The target, a bacterial DUF4440 domain-containing protein: MEQTIIDLSKNKWDWMRERRLEELSNLFHEKAVFVHMGATFSKNEELDVLKSGSILYKNADIQETSVQIIGSTAILLNKIRLVAVVGGNEVTNPFVVTEVYVLQEDQWKLGSMSFTKLLVP

The starting binder, a nanobody: DVQLVESGGGLVQAGGSLRVSCAASGRTSSIFAMGWFRQAPGKEREFVAAIVYIFGSIYYADSVKGRFTISRDSAKNTVYLQMNSLKPEDTAVYYCAAIKIGSGGNAGEEKYYNYWGQGTQVTVSS

Backbone model:
């Protein structure tokens, strides 16, 4: 079960990099919320920024992963170094990314993703 | 849909500082980025600075790098442009603008901005 969530998260990062919108739309819960360092997006807004190229996910270097299964909820934390093009400018950031999955109709759906930037000394 | 109101323009001597503000209201949750553009008399409107809400990405026109700082107060839906070491060639009407989520990718290009303020005059005397 934990490995299923880890694999789903790895696939999600690949789909975001490859801009595979149908796969992402199937993964995202209809009520999903996404937090990007001061901006909160709905599911459709998250997909729209990928579709338009406003965000291009170049490389998510996953350094550490942890998963907690709490009933029908899974909380995954990825420590990553993310290279993205945001508004036409390439940036590299260290994050811990929180991903909350919920079990719906025997399928895990992503209910939330939150980027917490790591402050380096 | 989204309304943008600039404030803080005025007259300042060369070498001085000025801070302009842009307050956003309406459907502010739909905003992807906020930017500042300026237009001097007889010239095309040009990019000054932008802040993209996602990942805190900020960029500046080369002519203002190191002198201007863009920042955001998300609680007030307000973006600021702190202008230091002002030069007479910075004299212009400064426009606040916003990109709607999904409108396209380059915050340095005027064509991607969906919402515009009325402008605020900045005059730098020698």
């Amino acid at each position: 079960m934990e490995q299923t969530i880890i694999d789903l998260s790895k696939n999600k990062w690949d789909w975001m990099r490859e801009r595979r919108l149908e796969e992402l739309s199937n993964l995202f819960h209809e009520k999903a919320v996404f937090v990007h360092m001061g901006a909160t997006f709905s599911k459709n807004e998250e997909l729209d920024v990928l579709k338009s190229g406003s965000i291009l996910y170049k490389n998510a270097d996953i350094q550490e992963t942890s998963v907690q299964i709490i009933g029908s909820t899974a909380i995954l934390l990825n420590k990553i170094r993310l290279v993205a093009v945001v508004g036409g400018n390439e940036v590299t950031n260290p994050f811990v990314v929180t991903e909350v999955y919920v079990l719906q109709e025997d399928q895990w759906k992503l209910g939330s993703m939150s980027f917490t930037k790591l402050l380096v000394p | 849909d989204v309304q943008l109101v600039e404030s803080g323009g005025g007259l300042v001597q060369a070498g001085g500082s000025l801070r302009v503000s842009c307050a956003a209201s309406g459907r502010t949750s739909s905003i992807f980025a906020m930017g500042w553009f300026r237009q001097a008399p007889g010239k095309e409107r040009e990019f000054v600075a932008a802040i993209v809400y996602i990942f805190g990405s900020i960029y500046y026109a080369d002519s203002v790098k190191g002198r201007f700082t863009i920042s955001r107060d998300s609680a007030k839906n307000t973006v600021y442009l702190q202008m230091n070491s002002l030069k007479p060639e910075d004299t212009a009407v400064y426009y606040c603008a916003a990109i709607k989520i999904g409108s396209g990718g380059n915050a340095g290009e005027e064509k991607y901005y969906n919402y515009w303020g009325q402008g605020t005059q900045v005059t730098v005397s020698s």

The site includes target strand residues A39, F41, I55, Y57, L82, A84, V86, N89, V91, N93, F95 and F115, many of them hydrophobic. Helical E45, D48, V49 and S52 join them, as do the loop stretches H36–G38, G53–S54 and G87–G88.

All structures and binding effects here are model predictions, not experimental findings. Numbering runs sequentially along each chain, without an antibody scheme. Each mutant is made from and compared with the incumbent, the best design so far. Initially that is the starting nanobody, which cannot be placed reliably on the target.

## Mutant 1

How does predicted affinity change with I54K in CDR2 and G102M in CDR3? It falls. Neither the mutant nor its parent has a dependable pose, so contacts cannot explain the drop.

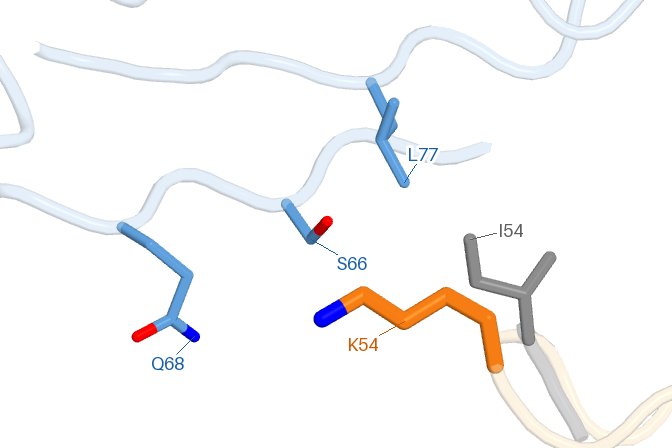
I54K near target S66, Q68 and L77, with the old binder laid onto the new pose (old side chain gray, new orange, target blue). Dashes in these pictures mark polar contacts in a single prediction; only those that persist from model to model count as bonds in the text.

## Mutant 2

Would F55W in CDR2 tighten or loosen the modelled grip? Tighten it greatly, and this mutant becomes the incumbent. A defined pose emerges, with binder W55 nestled against target H36, M37, Y57, L82, A84, V86, F95 and F115. The larger indole ring probably fills this mostly hydrophobic pocket better than phenylalanine can.

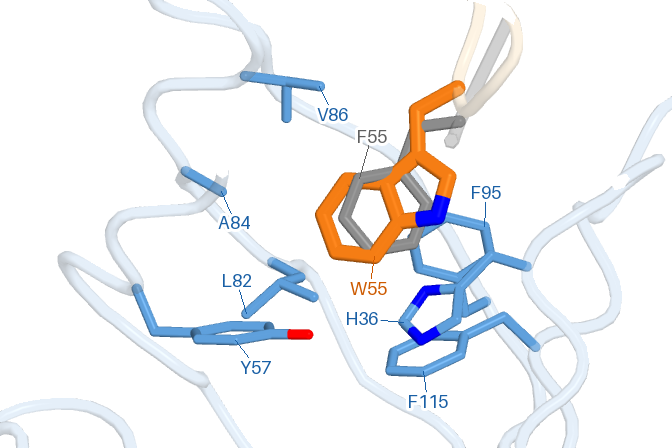
F55W with target H36, Y57, L82, A84, V86, F95 and F115.

## Mutant 3

W55N with G104T in CDR3 would impair recognition: true? True, predicted recognition is far poorer. The pose becomes uncertain, leaving no support for W55's pocket contacts or the backbone hydrogen bond from binder G104 to target S54. Small, polar asparagine seems a poor substitute for indole, though threonine may contribute to the loss.

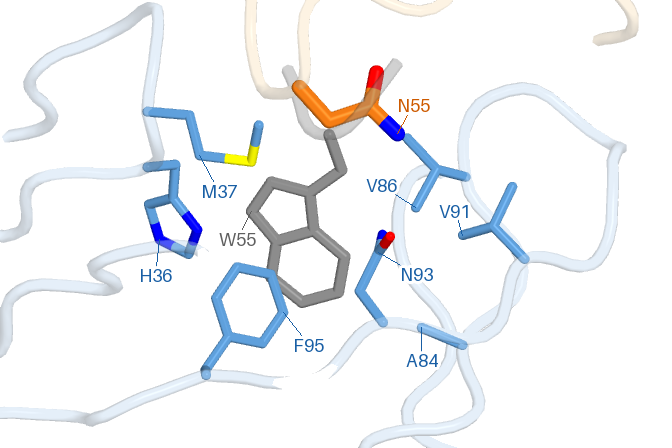
W55N with target H36, M37, A84, V86 and F95.

## Mutant 4

What do S57T in CDR2 and G105P in CDR3 do to predicted affinity? It rises, and both are carried forward. Binder T57 still touches target V86 but lacks serine's hydrogen bond to its backbone. P105 keeps glycine's backbone bond with target G88 and adds contact with G53, perhaps also stiffening the loop.

Elsewhere, binder I54 reaches target F41, W55 gains a backbone bond with H36 while leaving M37, and framework R72 bonds to the backbone of target G38. Neither replacement can be credited alone.

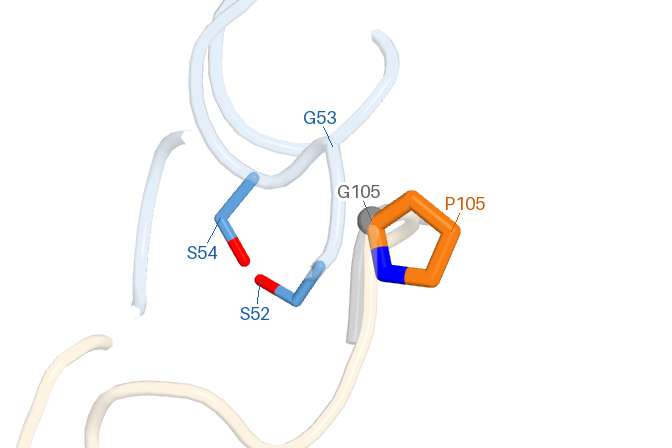
G105P with target S52, G53 and S54.

## Mutant 5

Would V52P and I54M, both in CDR2, strengthen or weaken the predicted hold? Neither, likely, so the incumbent stays. Binder positions 52 and 57 lose target V86, while M54 keeps H36, I55 and V86 but loses F41. The W55–H36 backbone bond and R72–G38 bond also go. Binder F32 picks up target F41, I55 and V86, which may compensate.

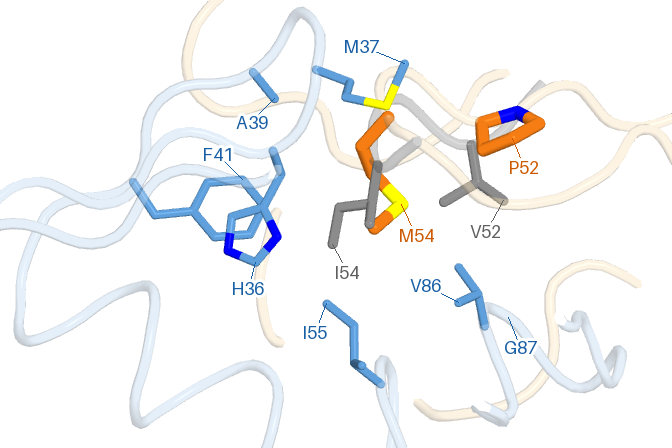
I54M and V52P with target H36, F41, I55 and V86.

## Mutant 6

Is it true that N114D in CDR3 would harm recognition? No, predicted recognition stays steady. Neither side chain makes lasting contact with the target, so the added negative charge presumably has little to act on.

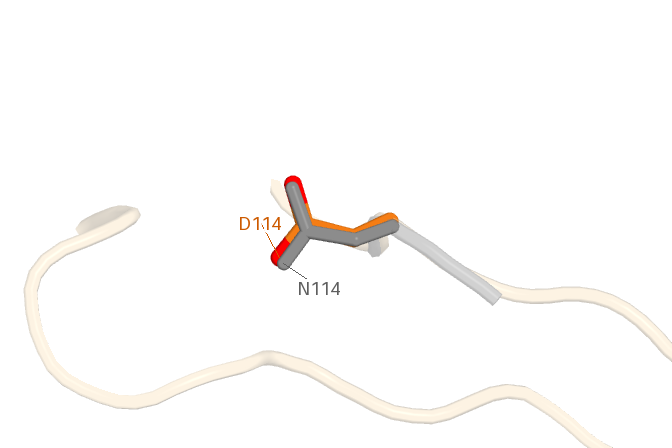
N114D, with no target residue close enough to draw.

## Mutant 7

How does predicted affinity respond to G104L and A107I in CDR3? It falls. Binder L104 leans on target S52 and G53 in place of glycine's backbone bond to S54, and P105 loses G53. I107 retains the backbone bond with target G87 and adds packing there.

Binder F32 gains target F41 and I55, and binder Y53 forms a backbone bond with A39. Despite these additions, the bulkier side chains may disturb how CDR3 sits.

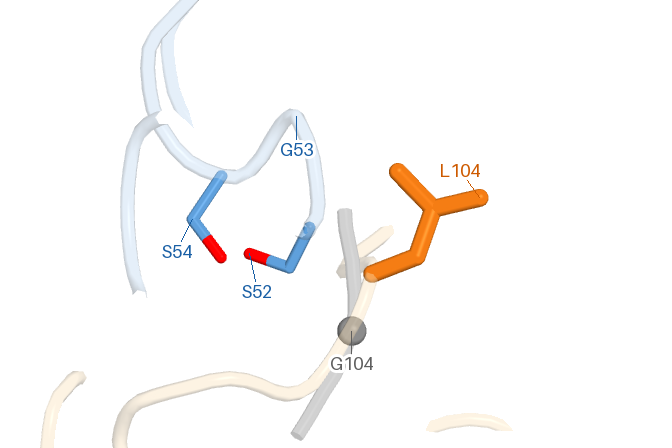
G104L with target S52, G53 and S54.

## Mutant 8

Would I54V and I58T in CDR2 tighten or loosen the computed grip? Tighten it, giving a new incumbent. Binder V54 keeps isoleucine's contacts with target H36, F41, I55 and V86, while T58 only brushes N89, where I58 made a backbone hydrogen bond. Binder F32 gains target F41 and I55. Smaller valine may leave room for that ring, but the two replacements are not separated.

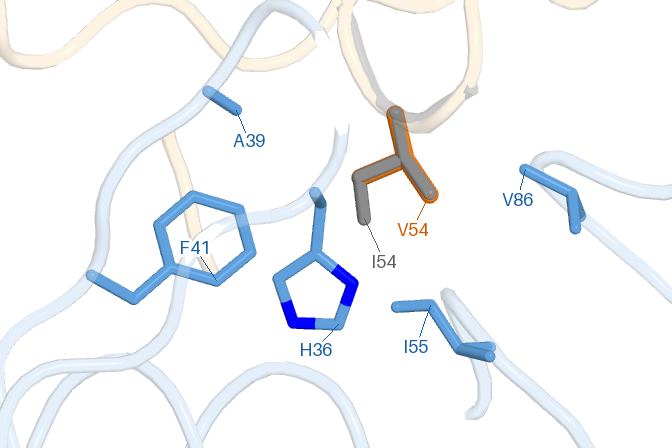
I54V with target H36, A39, F41, I55 and V86.

## Mutant 9

F32N in CDR1 with Y59F in CDR2 would impair recognition: true? True, according to the prediction. Binder F32 lies against target F41, V49, S54 and I55, whereas N32 merely grazes the first three. Binder F59 keeps target N89 but loses tyrosine's contact with G87. An amide probably covers the hydrophobic patch less well than a ring, though either replacement could be responsible.

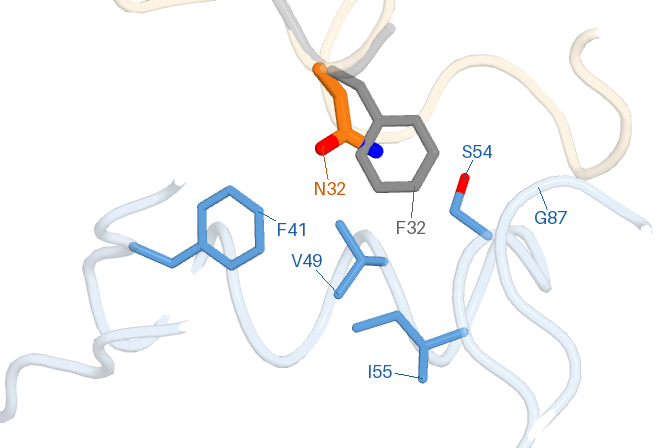
F32N with target F41, V49, S54, I55 and G87.

## Mutant 10

What happens to predicted affinity with V54I and W55G? It falls sharply. Binder I54 touches the same residues as valine. G55, however, gives up tryptophan's pocket contacts and hydrogen bonds with target H36, making only a backbone bond with M37. Binder F32 shifts from target F41 to G87, and the R72–G38 bond disappears. Since earlier incumbents carry I54, the emptied pocket is the likelier cause.

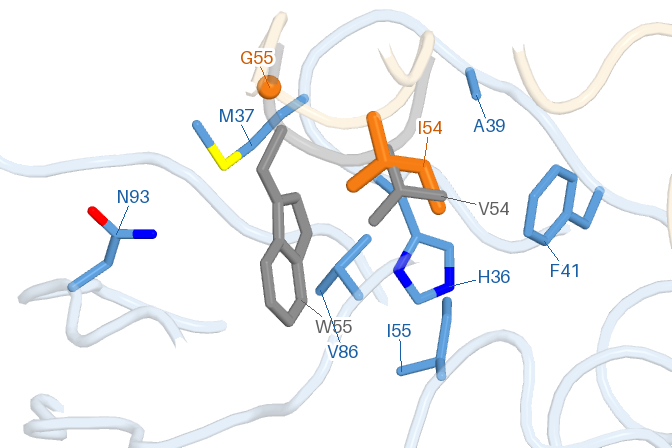
W55G and V54I with target H36, M37, F41, I55 and V86.

## Mutant 11

Would Y59D and G102K make the modelled grip firmer or looser? Much looser. Binder D59 retains target N89 but loses G87. K102 rests against target D48, where glycine only skims D48 and S52, yet the opposite charges bring no evident benefit. Binder I101 gains target D48 and V49, and F32 trades F41 for G87. The pair may unsettle the packing around F41.

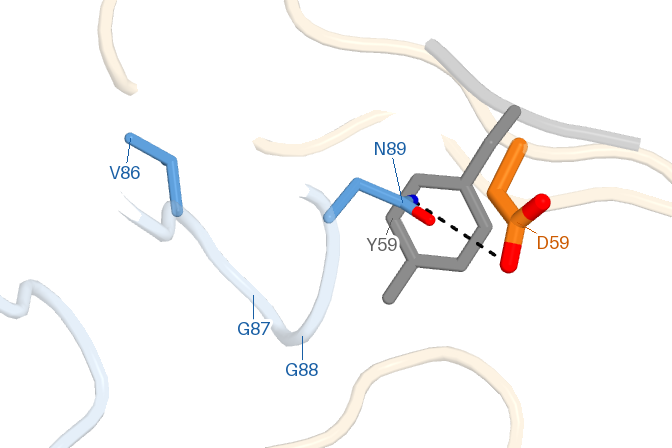
Y59D with target V86, G87, G88 and N89.

## Mutant 12

Is it true that Y59R and P105E would hurt recognition? No, predicted recognition is about the same. Binder R59 only lightly meets target G87, G88 and N89, in place of tyrosine's firmer contact with G87 and N89. E105 preserves both the G53 contact and the backbone bond with G88. This suggests that neither ring is indispensable.

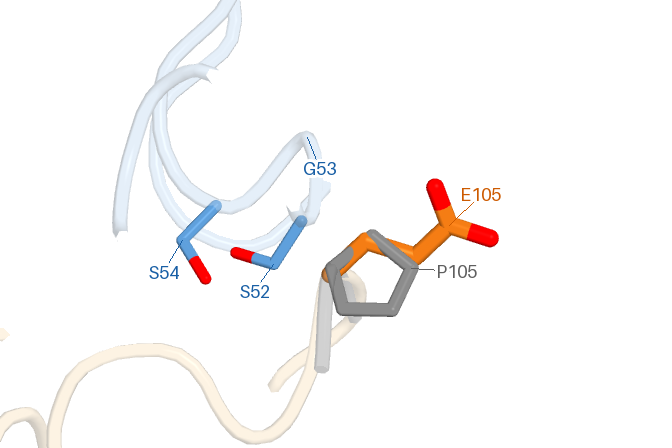
P105E with target S52, G53 and S54.

## Mutant 13

How does I101N in CDR3 affect predicted affinity? It drops steeply. Binder I101 lies against target F41 and E45. Asparagine keeps only F41, and binder F32 loses its own contact with that ring. This lone replacement suggests that a hydrophobic side chain at 101 supports the cluster around F41, where a polar amide is costly to bury.

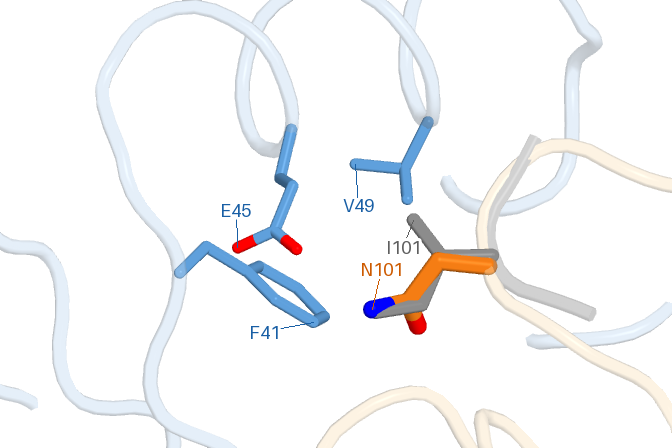
I101N with target F41, E45 and V49.

## Mutant 14

Would G102V and G104D tighten or loosen the predicted grip? Loosen it greatly. In the incumbent, binder G102 skims target D48 and S52, and G104's backbone bonds to S54. The mutant cannot be placed with confidence. The loop may need glycine's compactness or flexibility, and aspartate could be repelled by target D48, but these explanations are untested.

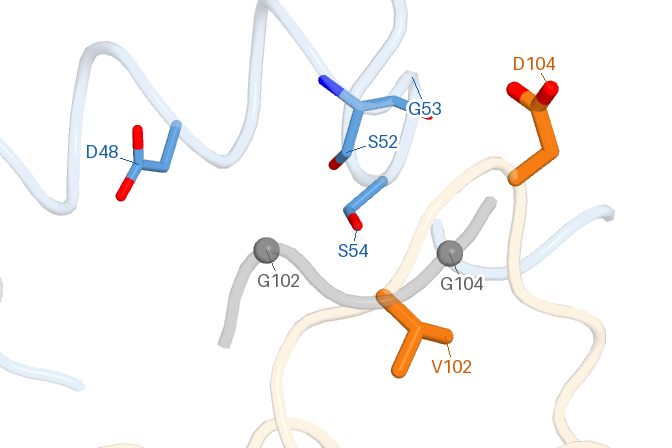
G104D and G102V with target D48, S52, G53 and S54.

## Mutant 15

N106R in CDR3 would impair recognition: true? Not true, predicted recognition holds steady and the incumbent stays. Binder N106 brushes target G87 and G88, while arginine settles against G88. That glycine loop offers no charged partner, which may be why the closer contact adds little.

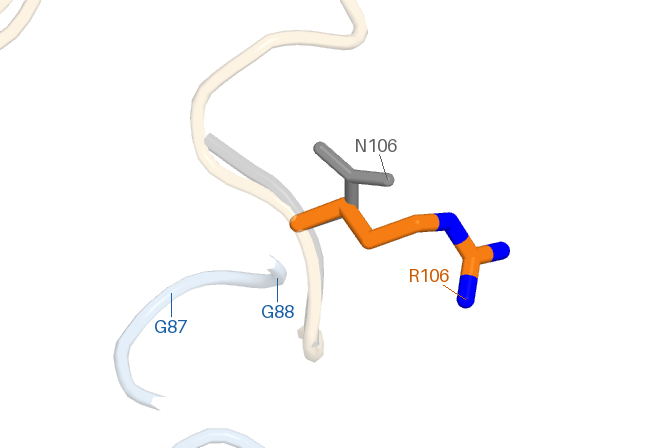
N106R with target G87 and G88.

## Mutant 16

What change in predicted affinity follows V54I and P105G? It falls. Binder I54 keeps valine's partners, but G105 loses the G53 contact and the backbone bond with G88, only grazing target G87 and G88. New bonds from binder Y53 and Y59 to the backbones of target A39 and N89, respectively, do not make up the difference. A looser CDR3 is plausible, although I54 may share responsibility.

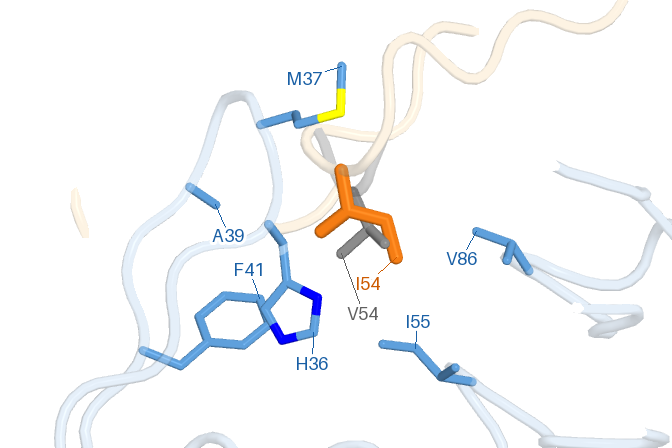
V54I with target H36, M37, A39, F41, I55 and V86.

## What the target wants

The best design is mutant 8, carrying I54V, F55W, S57T, I58T and G105P: DVQLVESGGGLVQAGGSLRVSCAASGRTSSIFAMGWFRQAPGKEREFVAAIVYVWGTTYYADSVKGRFTISRDSAKNTVYLQMNSLKPEDTAVYYCAAIKIGSGPNAGEEKYYNYWGQGTQVTVSS

Its predicted binding is far better than that of the start, and its modelled interface is confident.

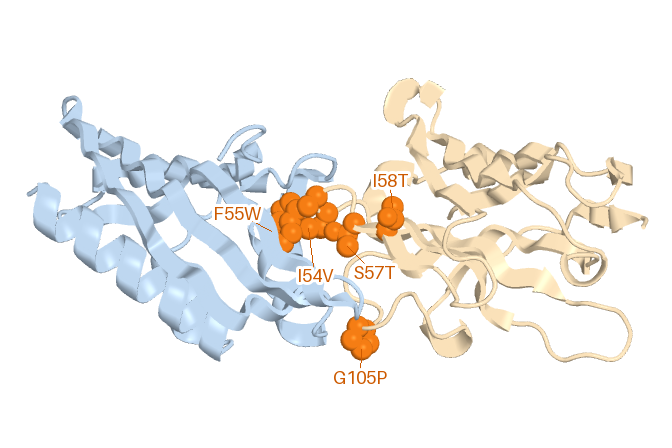
The final complex, with the target pale blue, the binder pale orange and side chains that differ from the start as orange spheres.

The predictions favor tryptophan at binder 55, hydrogen-bonding with target H36 and filling the pocket of Y57, L82, A84, V86, V91, F95 and F115. They also favor a hydrophobic cluster around target F41, most clearly isoleucine at binder 101, probably helped by an aromatic at 32 and compact valine at 54. Binder V52 and T57 touch target V86, while R72 bonds to the backbone of G38.

In CDR3, the favored arrangement uses backbone bonds from binder G104, P105 and A107 to target S54, G88 and G87, respectively. Glutamate at 105 with arginine at 59 is tolerated, as are the charges tried at 106 and 114.

The predictions argue against small residues at binder 55, a polar one at 101 and, less certainly, a polar one at 32. Glycines 102 and 104 are best left alone: every mutant replacing either is predicted to bind worse, though each also carries a second replacement.